# Side-chain preferences at the binding site of a BrnT family toxin

## The target and its site

The target was a BrnT family toxin, a small protein of the kind that bacteria pair with a neutralizing antitoxin; the chain used may have been a single domain of it. The binder was a minibinder of 67 residues. All structures and outcomes given here were computed by a structural model and never measured, so they are best read as likely but unconfirmed.

Target sequence: MKVETTLYGIRFEWDSEKAATNLRKHGVSFEIAREAFFDPFVRVVEASGENEARDALIGMTREGRLLFVVHIEHTDEIFRLISARPATVAERRLYEDG

Starting binder sequence: MSSYEKWVSAMDDLVDLYLEGKEEEFEEKVLEVLEELYPEDVKQYTPAELVQDGISQVELIIDMRNQ

Predicted structure:
């Protein structure tokens, strides 16, 4: 089932079952994950091989959680969230060094 | 190469260990690589937390390959 939401005028979408699985597995809701897109210090990194057009970001939520968020940007400026989890040690260092 | 690039370069070996069910070898390799590349940062975490970082990264790569 597709969920469509808006935060600060930006459109987001996701599959509701994937969001539930992500919350159980990683403790991160996709509602919270959207906040990372608005971190002024966000780092964009590649998260896919040559056969997939996926991006990832490392960004801070409003409550101060640093997240790794895999997403797809559609041409209509909609972000589809694929997964979200706490950043690893390596990812936090990359973010802080930037 | 940066520490992050070196970490990413280790992923193929880590994925192989993970998929082959070589749990102890996987855990040992994750800790070894993270300690080598991030010696000061790893001091803030338990070994179990660091192993979970390795699992998180490998699972991302596996999920991307299956898409």
């Amino acid at each position: 089932m597709k969920v469509e939401t808006t935060l600060y005028g930006i459109r987001f979408e996701w599959d509701s079952e994937k969001a539930a699985t992500n919350l159980r597995k990683h403790g991160v809701s996709f509602e919270i994950a959207r906040e990372a897109f608005f971190d002024p210090f966000v780092r964009v990194v590649e998260a896919s091989g040559e056969n997939e057009a996926r991006d990832a970001l490392i960004g801070m939520t409003r409550e101060g959680r640093l997240l790794f968020v895999v997403h797809i940007e559609h041409t209509d400026e909609i972000f589809r969230l694929i997964s979200a989890r706490p950043a690893t040690v390596a990812e936090r260092r990359l973010y802080e060094d930037g | 190469m940066s520490s992050y690039e070196k970490w990413v370069s280790a992923m193929d070996d880590l994925v192989d260990l993970y998929l082959e069910g070589k749990e102890e070898e996987f855990e040992e390799k994750v800790l070894e690589v993270l300690e080598e590349l991030y010696p000061e940062d790893v001091k803030q975490y338990t070994p179990a937390e660091l192993v979970q970082d390795g699992i998180s990264q490998v699972e991302l790569i596996i999920d991307m390959r299956n898409q």

The site on the target combined greasy and charged surface. One helix ran from V89 to E96 and offered V89, A90 and L94 alongside the charged E91, R92, R93 and E96. Around it lay T88 in a loop, the strand residues V45, F68, V70 and R85, the loop residues A47, S48, N51 and R54, and K25 on another helix. Basic side chains outnumbered acidic ones.

Each candidate carried one swap and was compared with the reference, meaning the best design at that point. A swap entered the reference only if the candidate was predicted to be better.

## Helix 4, the chain end and helix 1

The first candidate carried D53W, in helix 4 of the binder. When D53W was introduced, the complex with the target was predicted to be far weaker, and the reference stayed as it was. D53 had sat against the target's T88, and its side chain had hydrogen-bonded to the backbone of the target's V89. With W53 the model could not place the binder with confidence. Tryptophan lacks the carboxylate that made the hydrogen bond, which probably accounted for at least part of the loss.

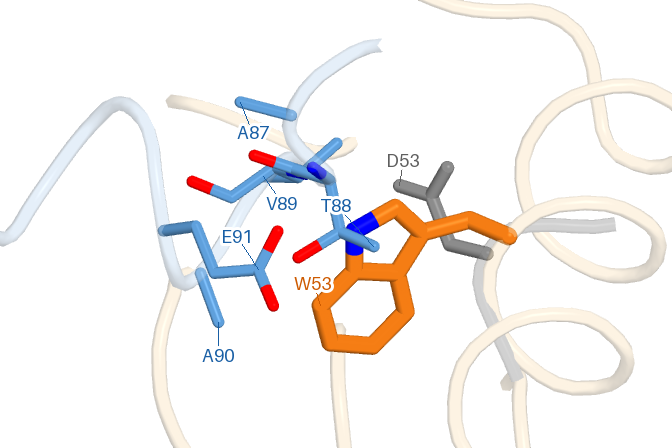
Close-up of D53W laid onto the earlier design's pose, with the old side chain in gray, the new one in orange and the target's A87, T88, V89, A90 and E91 in blue. Each close-up shows one of several predicted models, with close polar atoms joined by dashes; some don't hold up in repeat predictions, and the text doesn't count them.

The next candidate carried Q67E, at the last residue of the binder. Q67E rendered the binder more potent, by prediction, at binding the target; the gain was plain, and E67 was carried forward into the reference. Q67 had touched the target's R54 and hydrogen-bonded to it. E67 kept that contact and formed salt bridges with the target's K18 and R54. A negative charge facing two positive ones was the likely source of the gain.

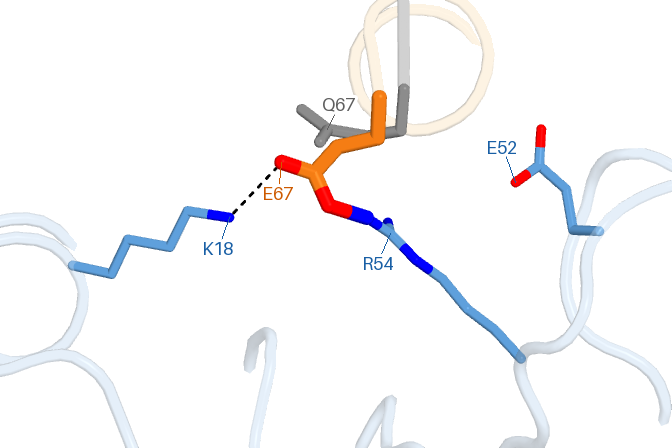
Close-up of Q67E, with the target's K18, E52 and R54 drawn.

Y4E altered a tyrosine in helix 1 of the binder. For the binder in complex with the target, the Y4E variant was predicted to be a strongly affinity-reducing change, and it was not kept. Y4 had rested against A90 and L94 on the target's helix. With E4 no reliable placement of the binder emerged. A charged side chain was presumably a poor replacement for an aromatic ring beside alanine and leucine.

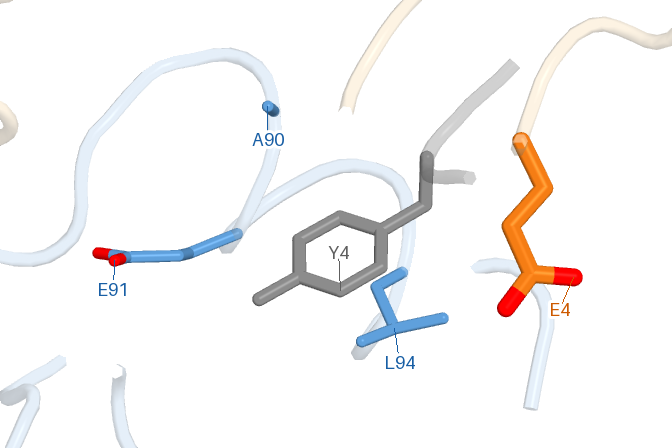
Close-up of Y4E laid onto the earlier design's pose, with the target's A90, E91 and L94 drawn.

E67K returned to the chain end and reversed the charge there. Checked in silico, E67K looked like a severe binder downgrade, and the reference kept E67. That glutamate had bridged to the target's K18 and R54, whereas the model gave no trustworthy pose for K67. Lysine would have set a positive charge against two others, so repulsion was the likely reason.

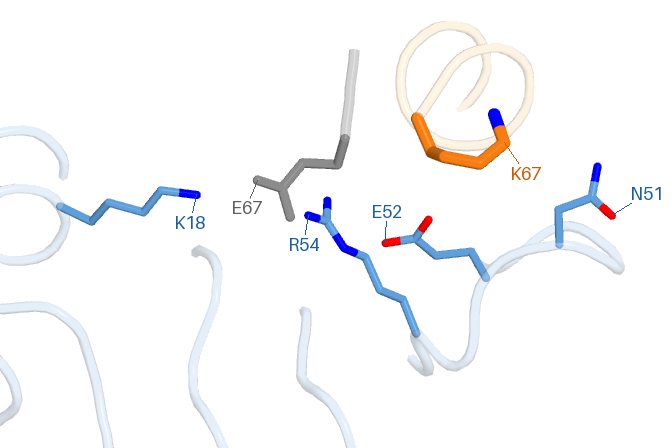
Close-up of E67K, with the target's K18, N51, E52 and R54 drawn.

L50I exchanged one greasy side chain for another of equal size in helix 4 of the binder. The predicted outcome of L50I was a strongly destabilized complex with the target, and the swap was dropped. L50 had made only marginal contact with the target's V89, and with I50 the modelled pose was no longer dependable. So slight a contact did not explain so large a loss. Isoleucine branches closer to the backbone than leucine does, and the position may have been sensitive to that shape.

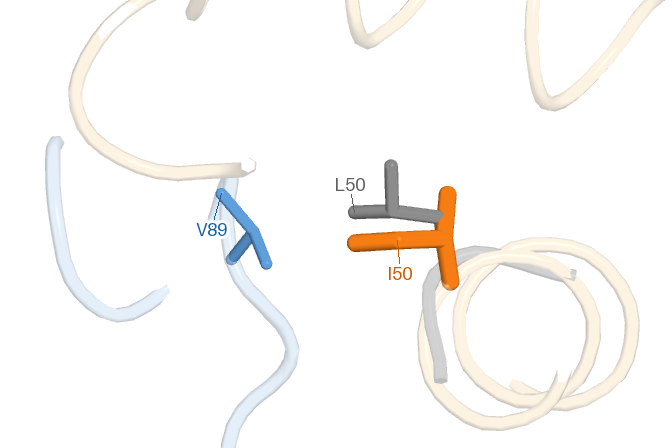
Close-up of L50I, with the target's V89 drawn.

The candidate that followed carried M64S, towards the end of helix 4. M64S was predicted to leave binding about where it was, and M64 was retained. The methionine had lain against A47 and S48 in a loop of the target, while S64 held no lasting contact with the target at all. The greasy contact had evidently counted for little in the prediction, since its loss cost almost nothing.

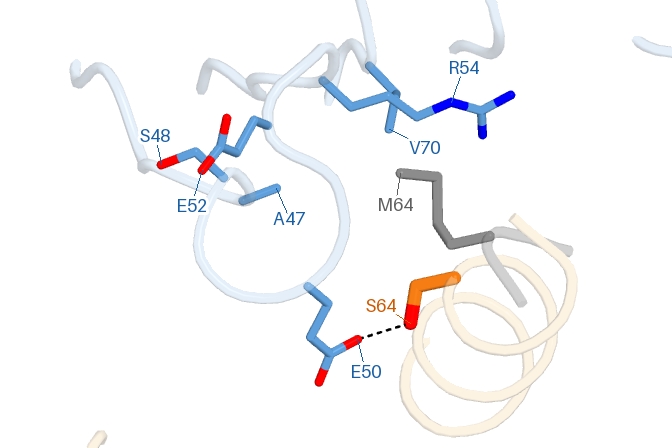
Close-up of M64S, with the target's A47, S48, E50, E52, R54 and V70 drawn.

## Helix 1, the acidic positions and helix 3

Y4A tested the helix 1 tyrosine again, this time by cutting the side chain back to a methyl group. When Y4A was introduced, the complex with the target was predicted to be far weaker, so Y4 stayed in the reference. Its contacts with the target's A90 and L94 could not be traced in the variant, because the model found no convincing pose. Alanine is uncharged, so charge could not be blamed here; the lost bulk of the ring was the simpler inference.

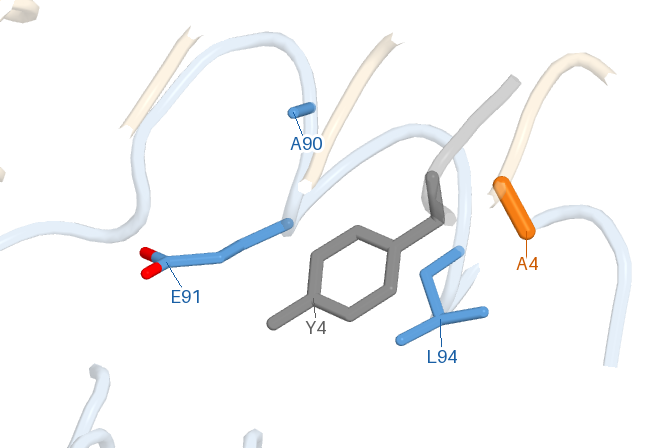
Close-up of Y4A laid onto the earlier design's pose, with the target's A90, E91 and L94 drawn.

D41I replaced an acidic residue in helix 3 of the binder with a greasy one. D41I rendered the binder much less potent, by prediction, at binding the target, and D41 was retained. The aspartate had formed a salt bridge with the target's R93, although it also lay near the like-charged E96 of the target. With I41 the binder had no secure modelled position. Isoleucine cannot pair with arginine's charge, and losing that pairing probably outweighed any relief from E96.

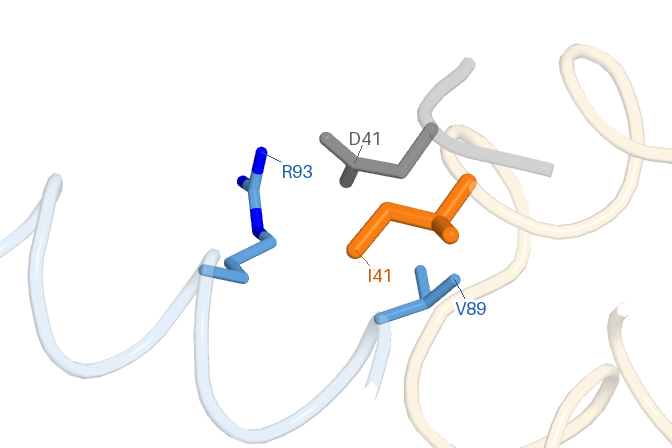
Close-up of D41I, with the target's V89 and R93 drawn.

E59G removed an acidic side chain from helix 4 of the binder. For the binder in complex with the target, the E59G variant was predicted to be a strongly affinity-reducing change, and the reference was unaltered. E59 had formed a salt bridge with the target's K25. Glycine has no side chain to replace it, and the model lost confidence in the pose. The missing charge was a likely cause, though a single variant could not separate it from glycine's effect on the helix itself.

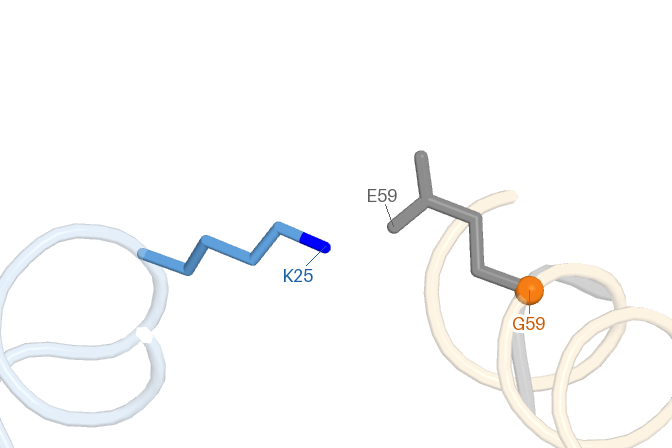
Close-up of E59G, with the target's K25 drawn.

E67T gave the chain end a small, neutral, polar side chain. Checked in silico, E67T looked like a wash, and E67 remained in the reference. T67 still touched the target's R54 but lost the salt bridges that E67 had made with the target's K18 and R54. Elsewhere, the binder's D63 picked up a salt bridge with R54. This substitute negative charge may have offset the loss.

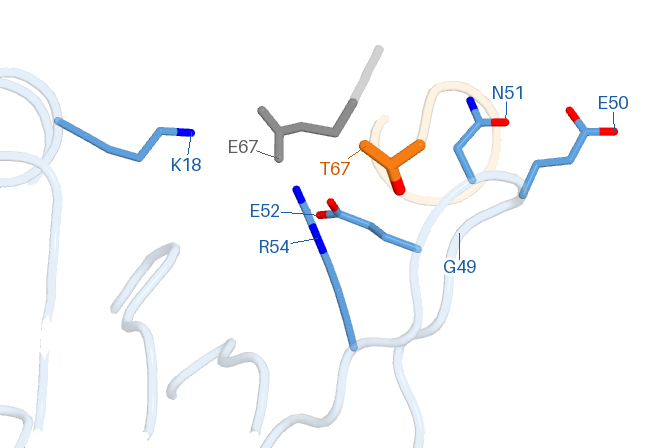
Close-up of E67T, with the target's K18, G49, E50, N51, E52 and R54 drawn.

Q44N shortened an amide side chain in helix 3 of the binder by one carbon. The predicted outcome of Q44N was a strongly stabilized complex with the target, and N44 joined E67 in the reference. Neither Q44 nor N44 made a steady contact with the target, so the interface offered no explanation for the gain. An effect within the binder itself was possible, but nothing in the contacts confirmed it.

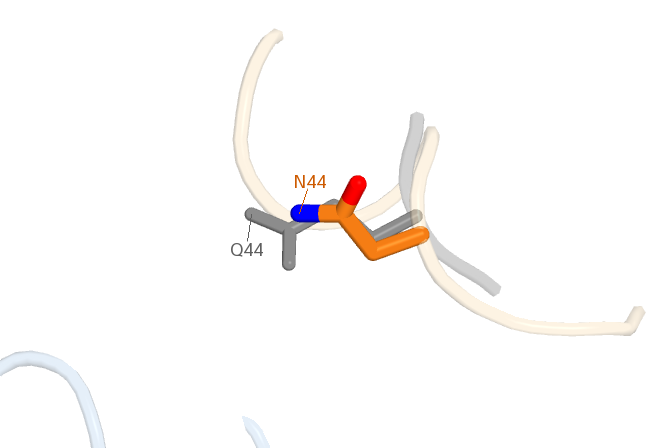
Close-up of Q44N, where no target residue lay close enough to be drawn.

## Helix 4, the loop tyrosine and helix 1

L50V trimmed the same helix 4 leucine to a smaller greasy side chain. L50V was predicted to worsen binding greatly, and L50 was kept. The leucine had only grazed the target's V89, and V50 left the model without a firm placement. As with L50I, the contact was too slight to account for the result. Both replacements were greasy and branched next to the backbone, so shape again seemed a likelier factor than polarity.

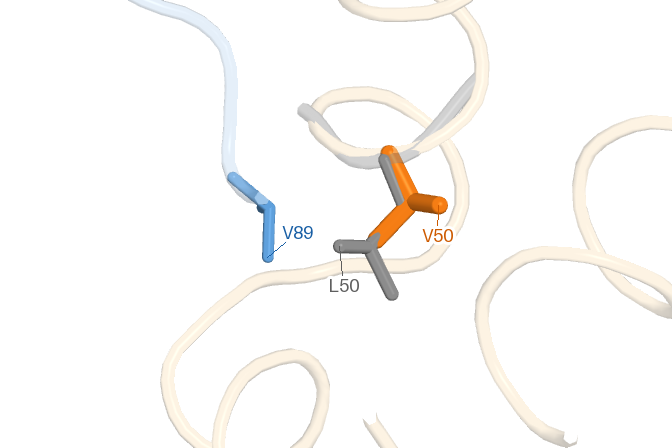
Close-up of L50V, with the target's V89 drawn.

S56D introduced a negative charge in helix 4, facing a strand of the target. When S56D was introduced, the complex with the target was predicted to be far weaker, and S56 remained. Both S56 and D56 lay against the target's R85. An acid beside an arginine might have been expected to help, yet no salt bridge appeared, and the contacts did not explain the size of the loss.

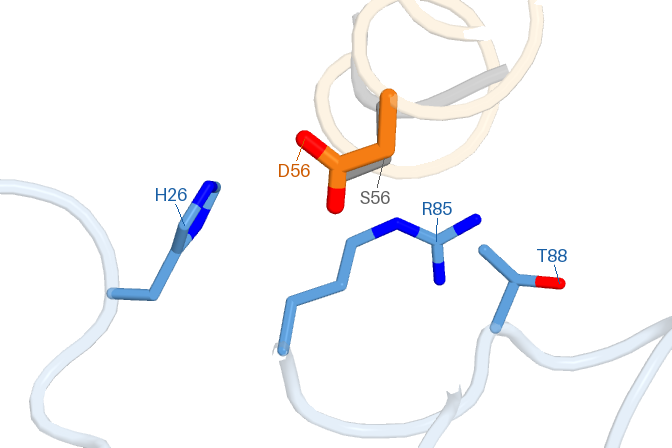
Close-up of S56D, with the target's H26, R85 and T88 drawn.

V51I added one carbon to a greasy side chain in helix 4. V51I rendered the binder much less potent, by prediction, at binding the target, and V51 was retained. Neither side chain made a steady contact with the target. The binder's M64 gained a contact with the target's S48, which did not rescue the candidate. The contacts left the loss unexplained; the added bulk may have disturbed the binder's own packing.

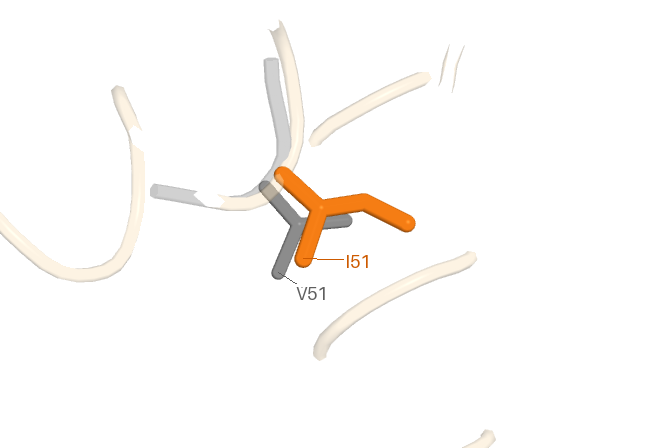
Close-up of V51I, where no target residue lay close enough to be drawn.

Y38D replaced a tyrosine in a loop of the binder with an acid. For the binder in complex with the target, the Y38D variant was predicted to be a strongly affinity-reducing change, and Y38 stayed. The tyrosine had covered V89, A90 and R93 on the target's helix, and no dependable pose survived with D38. Aspartate could in principle have suited R93, but it offered no aromatic surface to V89 and A90, which was the probable weakness.

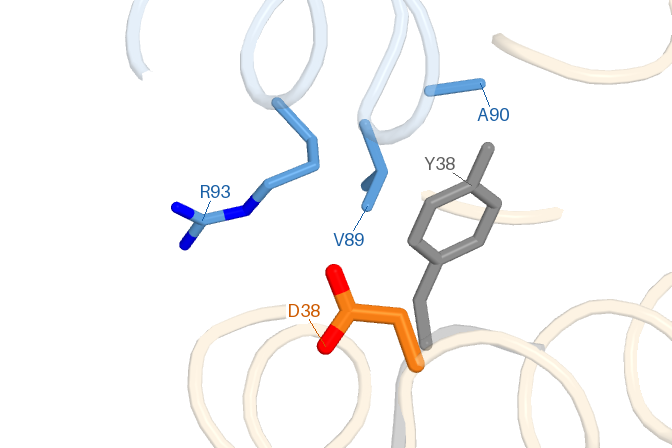
Close-up of Y38D laid onto the earlier design's pose, with the target's V89, A90 and R93 drawn.

S56E placed the longer acid at the position already tried with aspartate. Checked in silico, S56E looked like a severe binder downgrade, and the reference kept its serine. E56 stayed against the target's R85 and, unlike D56, formed a salt bridge with it. The new bridge clearly did not secure a better prediction. Both acids were larger than serine and charged, and either property may have carried a cost that the contacts did not show.

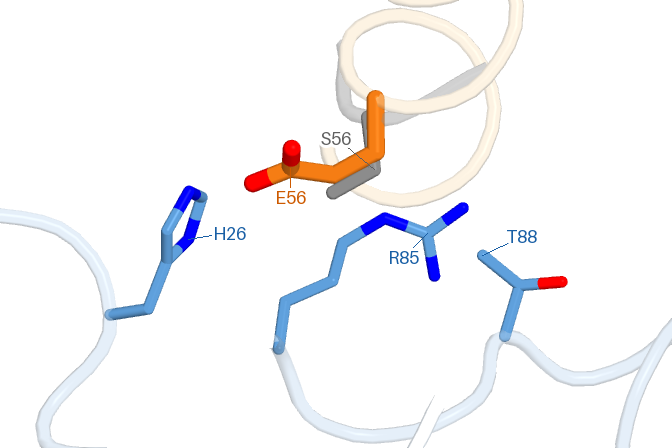
Close-up of S56E, with the target's H26, R85 and T88 drawn.

Y4K put a long, positively charged side chain at the helix 1 tyrosine. The predicted outcome of Y4K was a strongly destabilized complex with the target, and Y4 was retained. Its contacts with the target's A90 and L94 gave way to a pose the model could not support. Lysine is long but not aromatic, and its charge was probably ill suited to this greasy patch.

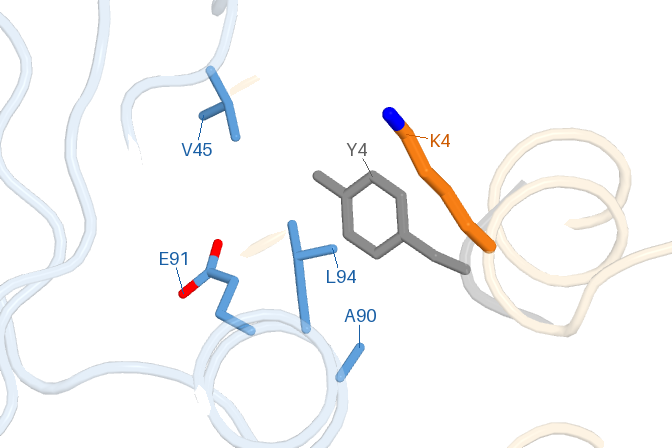
Close-up of Y4K, with the target's V45, A90, E91 and L94 drawn.

The best design overall therefore carried two swaps, Q67E and Q44N, and was predicted to bind far better than the starting design.

Final binder sequence: MSSYEKWVSAMDDLVDLYLEGKEEEFEEKVLEVLEELYPEDVKNYTPAELVQDGISQVELIIDMRNE

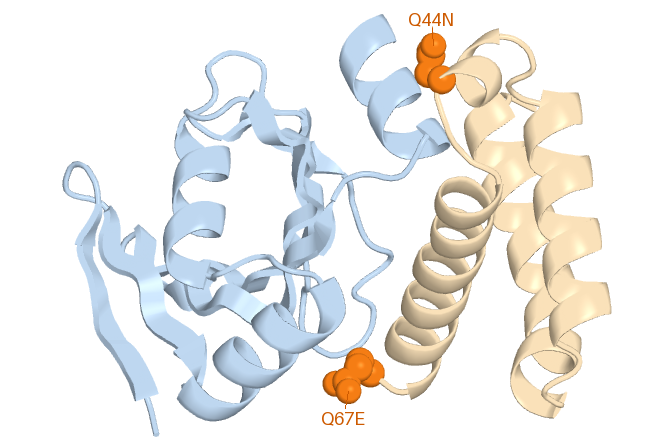
The whole final complex, with the target in pale blue, the binder in pale orange and the side chains that differ from the start as orange spheres.

## What this target wants from a binder

The predictions favored aromatic side chains against the target's helix. Y4 met A90 and L94, and Y38 met V89, A90 and R93. An acid, a base and alanine all failed in the model at position 4, as did an acid at position 38. W7 and Y45 touched the same helix but were never varied, so their importance remained an assumption.

Acidic side chains were favored where they met the target's basic residues: D41 at R93, E59 at K25 and E67 near K18 and R54. Position 67 was the best tested of these. Glutamate was predicted to improve on glutamine, lysine was strongly disfavored, and threonine was tolerated while D63 engaged R54. D53 was also best left alone, for its hydrogen bond to the backbone of V89, although only tryptophan was tried there.

Opposite charge was no universal remedy. At position 56, facing R85, the small, neutral serine was favored over both acids, even though glutamate formed a salt bridge. L50 and V51 were best kept as they were, despite having little or no contact with the target. M64 appeared more permissive, since serine was predicted to do about as well. L60, against F68, was not tested.

Finally, asparagine was strongly favored over glutamine at position 44, away from the interface, for reasons the contacts did not reveal. For this target, the predictions favored keeping the tyrosines and the well-placed acids, avoiding positive charge near K18 and R54, and treating residues behind the interface as carefully as those within it.